The target is a DUF910 family protein from Bacilli: MKTVYDVRQLLKKYGTFVYTGDRIGDIELMEMEIDDLFSYKFIHQDDYTFAKLILRKERTRLSRREEKW

The starting antibody Fv, numbered sequentially along each chain: VH: EVKLEESGGGLVQPGGSMKLSCVASGFTSDFIDINWVRQSPEKGLEWVAEILAYLDKAVTYYAESVKGRFTISSDKSKRSVYLQMNNLRAEDTGIYFCSLDDDGDEYWGQGTLVTVSS VL: QAVVTQESALTTSPGETVTLTCRSSTGAVGDEQEANWVQEKPDHLFTGLIGGTSYRIPGVPARFSGSLIGDKAALTITGAQTDDEAIYFCALEADNTWVFGGGTKLTVL

None of these binders has been made or tested, so every structure and binding effect is a prediction.

## VH 102 and 104, VL 55

Does the binder attach better with D to G at VH position 102, G to M at VH position 104 and Y to L at VL position 55? No, it is predicted to attach far less well than the starting design, our reference. VL Y55 originally packs against and hydrogen-bonds to target R64, which both VH residues only graze. The candidate has no reliable pose, and no single replacement can be blamed.

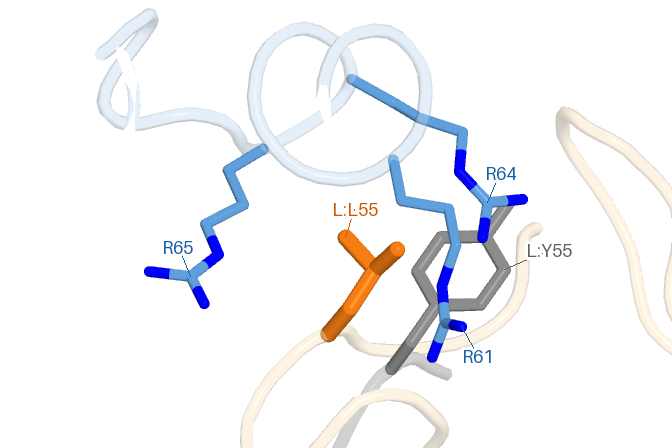
Y to L at VL position 55 beside target R61, R64 and R65, with the old side chain gray, the new orange and the target blue. Only one of the repeated predictions is pictured each time, with dashes for its possible hydrogen bonds; the discussion ignores those that don't recur across predictions.

## VH 30

Does D to N at VH position 30 outperform the reference? No, its predicted binding is far worse. VH D30 forms a salt bridge with target R56, and the candidate cannot be placed confidently. Asparagine is similar in size but neutral, suggesting that the charge matters here.

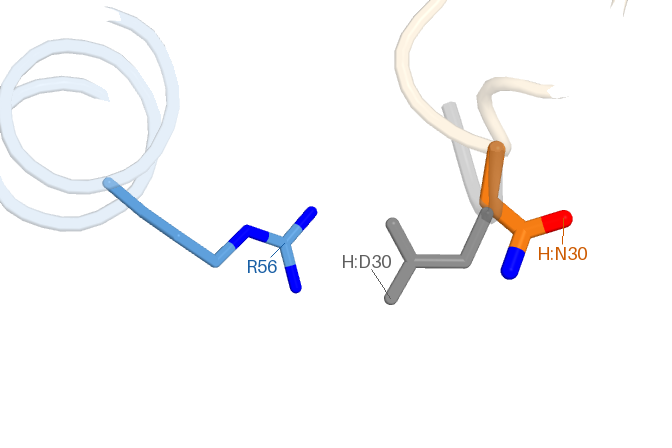
D to N at VH position 30, with target R56.

## VL 97

Does T to K at VL position 97 weaken or strengthen the grip? It strengthens the predicted grip, and this candidate becomes the reference. Both side chains only brush target K2, so the contacts don't explain the gain.

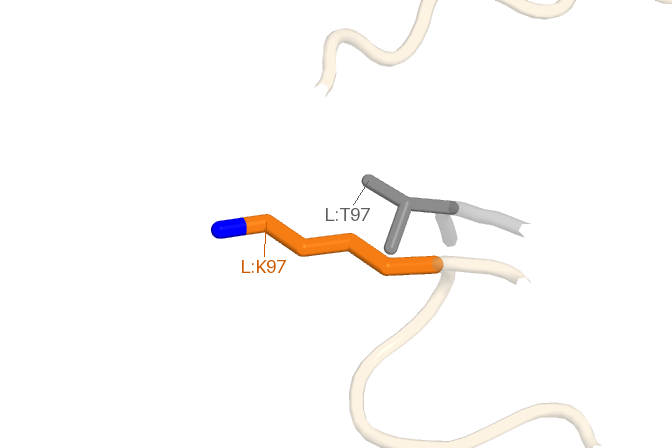
T to K at VL position 97, with no target residue close enough to draw.

## Tyrosine at VH 33

Is attachment better after D to Y at VH position 33? No, it is computed to be far poorer, with no dependable pose. VH D33 pairs with the positive charge of target K57, something a bulky, neutral ring cannot do through a salt bridge.

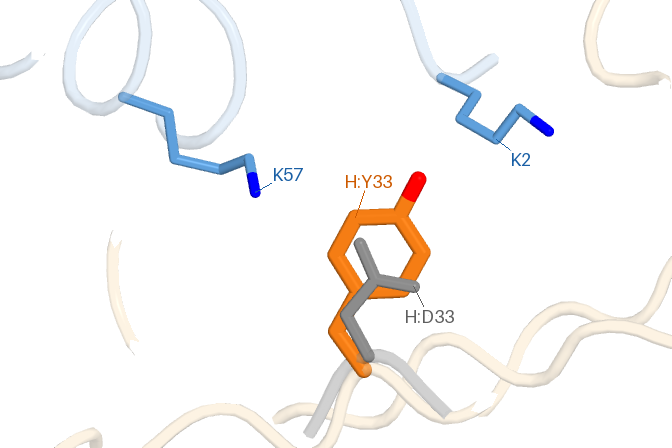
D to Y at VH position 33, laid onto the earlier pose, with target K2 and K57.

## VH 57 and 58, VL 96

Do K to L at VH position 57, A to S at VH position 58 and N to D at VL position 96 beat the reference? No, predicted binding is about the same, and the reference stays.

The pose shifts. VH L57 gives up lysine's salt bridge to target D46 and rests on target T49 and L53, which VH S58 skims. VL D96 hydrogen-bonds to the backbone of target M1 and K2 but sits near the like-charged target D6. VH T28 gains a hydrogen bond to target R64, while VH D30 loses its salt bridge. Gains and losses may cancel.

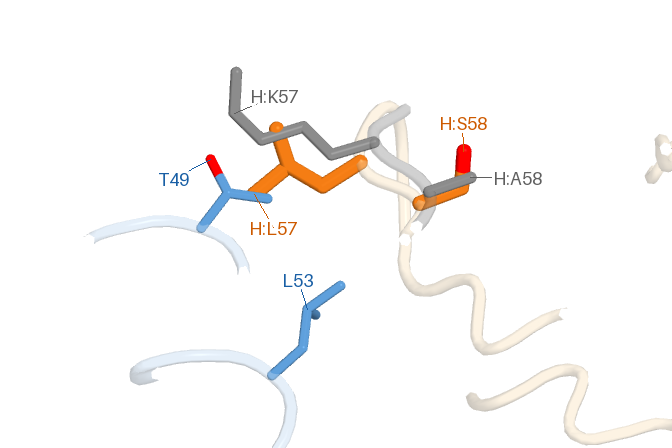
K to L at VH position 57 and A to S at 58, with target T49 and L53 and the old binder laid onto the new pose.

## Serine at VH 33

Does D to S at VH position 33 loosen or tighten the hold? It greatly loosens the modelled hold, leaving the pose uncertain. Small serine fares like large tyrosine, which points to the lost salt bridge with target K57 more than to size.

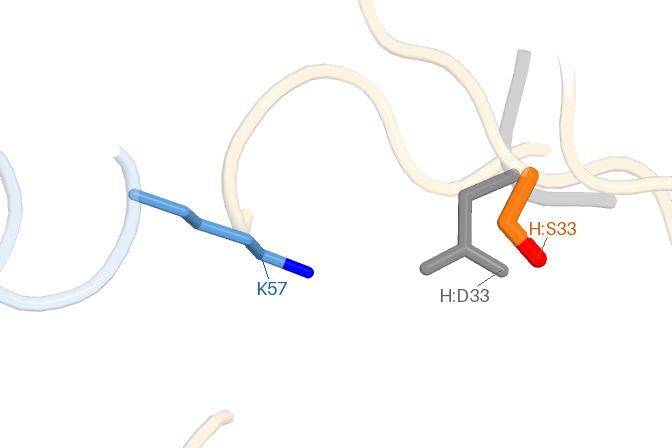
D to S at VH position 33, with target K57.

## VL 96

Does N to D at VL position 96 alone improve attachment? No, predicted attachment falls. The backbone hydrogen bond to target K2 remains and another forms to target M1, but the new acid may be repelled by target D6. VH E50 and Y54 also lose packing against target K2 and F50, respectively.

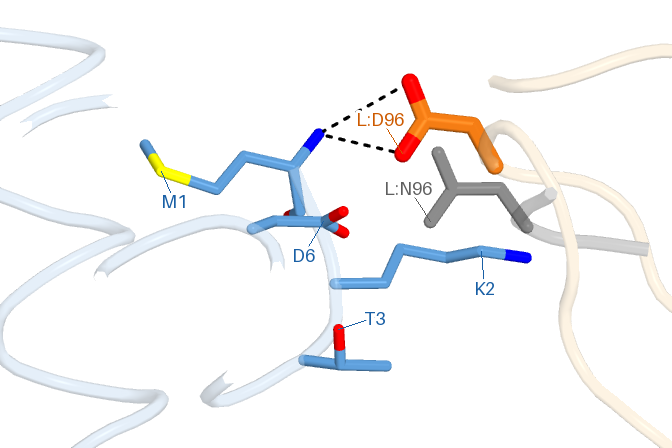
N to D at VL position 96, with target M1, K2, T3 and D6.

## VH 103

Can D to G at VH position 103 outdo the reference? No, it is expected to bind less well. The backbone hydrogen bond to target R64 survives, so the contacts offer no clear reason.

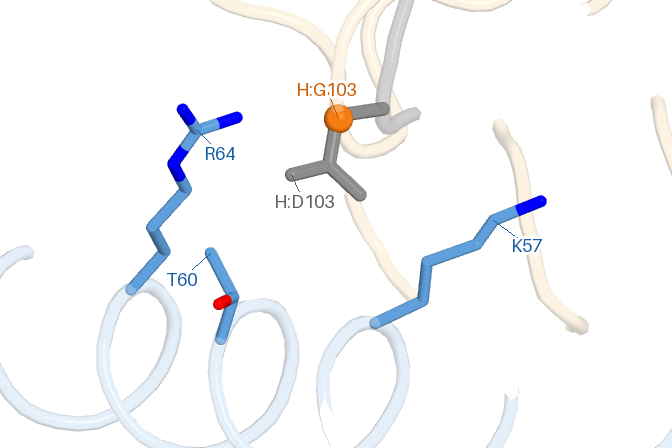
D to G at VH position 103, with target K57, T60 and R64.

## VH 31, 55 and 57

Is the grip weaker or stronger when VH takes F to D at position 31, L to N at position 55 and K to H at position 57? It is predicted to be far weaker, and no trustworthy pose emerges. The candidate removes the VH F31 ring lying against target L53 and K57, and the VH lysine paired with target D46. VH L55 hardly reaches target T49, though the individual effects cannot be separated.

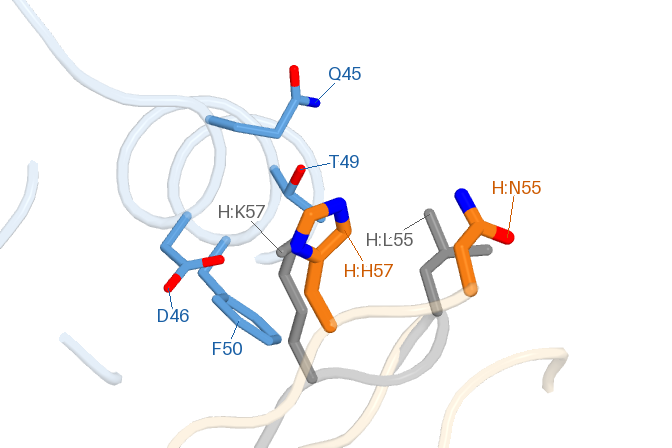
K to H at VH position 57 and L to N at 55, with target Q45, D46, T49 and F50.

## VL 55

Does the binder attach better with Y to D at VL position 55? No, modelled attachment is about as before, so tyrosine stays. The ring's contacts with target R64 and K68 give way to salt bridges with target R61 and R65, while VL E32 loses its bridge to target R8. This basic stretch seems to accept either chemistry.

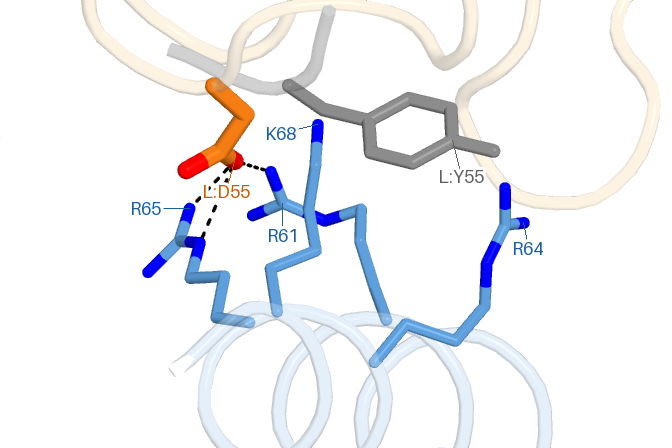
Y to D at VL position 55, with target R61, R64, R65 and K68.

## VH 54

Does Y to L at VH position 54 outperform the reference? No, predicted binding drops steeply, and the pose is unresolved. The tyrosine lies across target T49, F50 and L53. Leucine is hydrophobic too, but probably cannot replace that broad, flat surface.

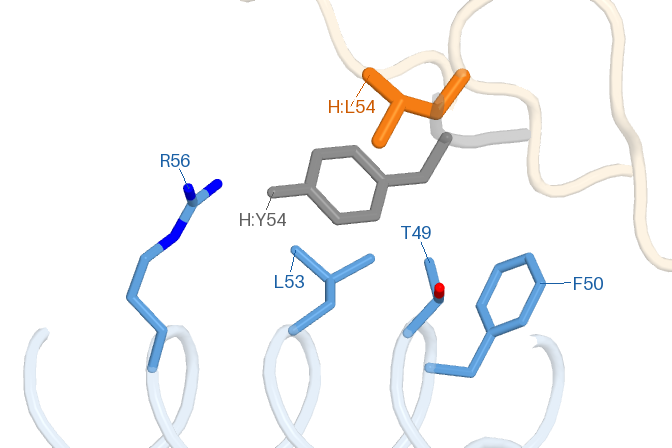
Y to L at VH position 54, laid onto the earlier pose, with target T49, F50, L53 and R56.

## VH 58, VL 54 and 96

What happens to the grip with A to E at VH position 58, S to N at VL position 54 and N to D at VL position 96? The computed grip weakens. VH 58 still only grazes target F50, and the hydrogen bond from VL 54 moves from target R65 to R61. VL D96 and E93 both come near target D6, so repulsion may contribute again.

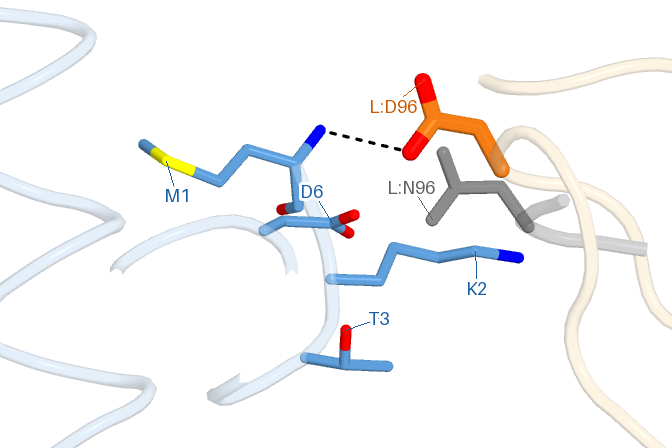
N to D at VL position 96, with target M1, K2, T3 and D6.

## VH 30 and 31, VL 54

Is attachment better after D to L at VH position 30, F to Y at VH position 31 and S to G at VL position 54? No, it is predicted to be worse. VH Y31 keeps the ring's packing and adds a hydrogen bond to target K57. However, VH 30 loses its salt bridge to target R56 and VL 54 its hydrogen bond to target R65, which plausibly outweighs that gain.

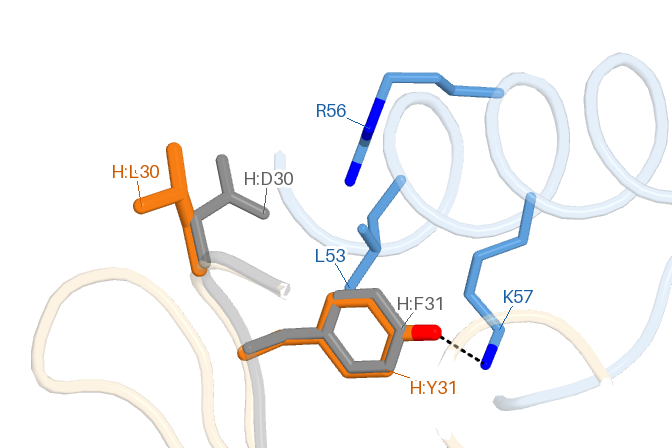
D to L at VH position 30 and F to Y at 31, with target L53, R56 and K57.

## VL 51

Does G to N at VL position 51 beat the reference? Yes, it binds better in the prediction and becomes the new reference. Neither residue at this framework position makes a lasting contact with the target, so any effect is presumably indirect.

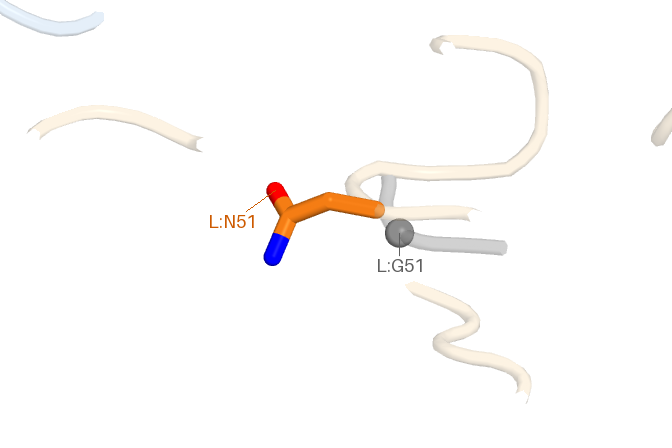
G to N at VL position 51, with no target residue close enough to draw.

## VL 54

Does S to R at VL position 54 weaken or strengthen the grip? Neither: the predicted grip is essentially unchanged, and serine stays. Arginine loses the hydrogen bond to target R65. Meanwhile, VH D103 takes over the salt bridge to target K57 from VH D33, and VH D102 gains a backbone hydrogen bond to target R64, perhaps compensating.

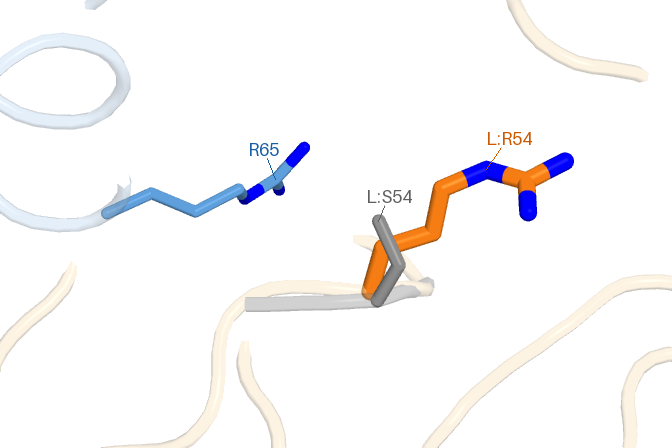
S to R at VL position 54, with target R65 and the old binder laid onto the new pose.

## VH 57, 58 and 103

Does attachment improve when VH takes K to L at position 57, A to S at position 58 and D to G at position 103? Yes, predicted attachment improves, and all three enter the reference.

In a shifted pose, VH L57 trades the salt bridge with target D46 for a seat on target T49 and L53. VH S58 touches those lightly, and VH G103 no longer hydrogen-bonds to target R64. Target R56 loses its bridge to VH D30 but meets the rings of VH F31 and Y54, while VH E50 pairs with target K57.

Context seems to matter: the glycine alone lowers predicted binding, and the other two replacements bring no gain alongside VL D96.

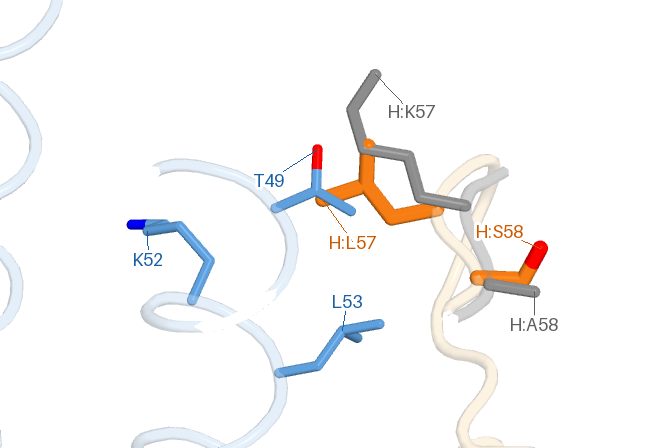
K to L at VH position 57 and A to S at 58, with target T49, K52 and L53 and the old binder laid onto the new pose.

## VL 34

Does E to W at VL position 34 outperform the reference? No, its computed binding is far worse. VL E34 forms a salt bridge with target R61, despite lying near target E58. Tryptophan instead leans on target R61 and R65, and the pose moves. VH E50 loses its bridge to target K2 and VH Y61 its hydrogen bond to target M1, suggesting that the cost spreads across the interface.

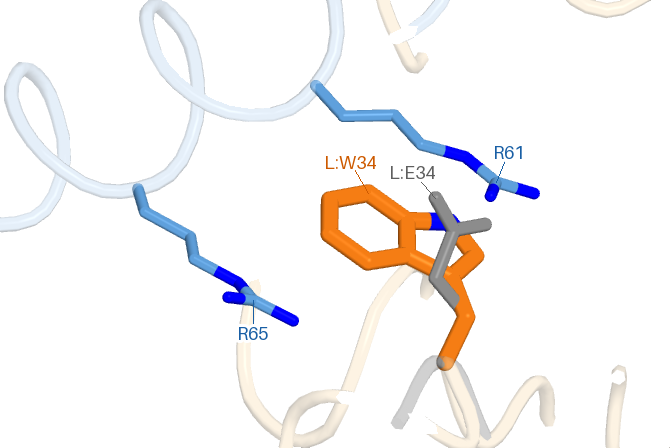
E to W at VL position 34, with target R61 and R65 and the old binder laid onto the new pose.

## What the target wants

The best design carries VH L57, S58 and G103 with VL N51 and K97. It has a confidently modelled interface and is predicted to bind far better than the start.

Its sequence: VH: EVKLEESGGGLVQPGGSMKLSCVASGFTSDFIDINWVRQSPEKGLEWVAEILAYLDLSVTYYAESVKGRFTISSDKSKRSVYLQMNNLRAEDTGIYFCSLDDGGDEYWGQGTLVTVSS VL: QAVVTQESALTTSPGETVTLTCRSSTGAVGDEQEANWVQEKPDHLFTGLINGTSYRIPGVPARFSGSLIGDKAALTITGAQTDDEAIYFCALEADNKWVFGGGTKLTVL

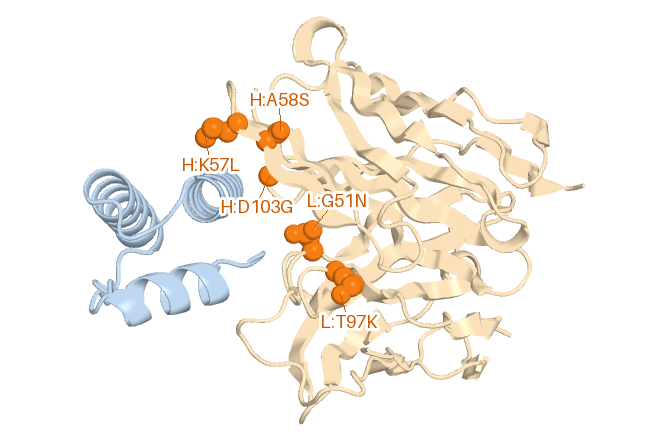
The final complex, with the target pale blue, the binder pale orange and side chains that differ from the start as orange spheres.

The predictions favor acids facing the target's lysines and arginines: VH D33 for target K57, VH E50 for target K2 and K57, VL E34 for target R61, and VH D102 and D105 for target R64. They also favor rings at VH 31 and 54, with nonpolar VH L52, L57 and V59 covering the helix around target L53. VH Y61 and a neutral VL N96 hold the target's N-terminus, while VL 54 and 55 tolerate some variety.

They discourage neutral replacements at VH 33, leucine at VH 54, tryptophan at VL 34 and an acid beside target D6. VH D30 appears worth keeping too, at least in poses where it pairs with target R56.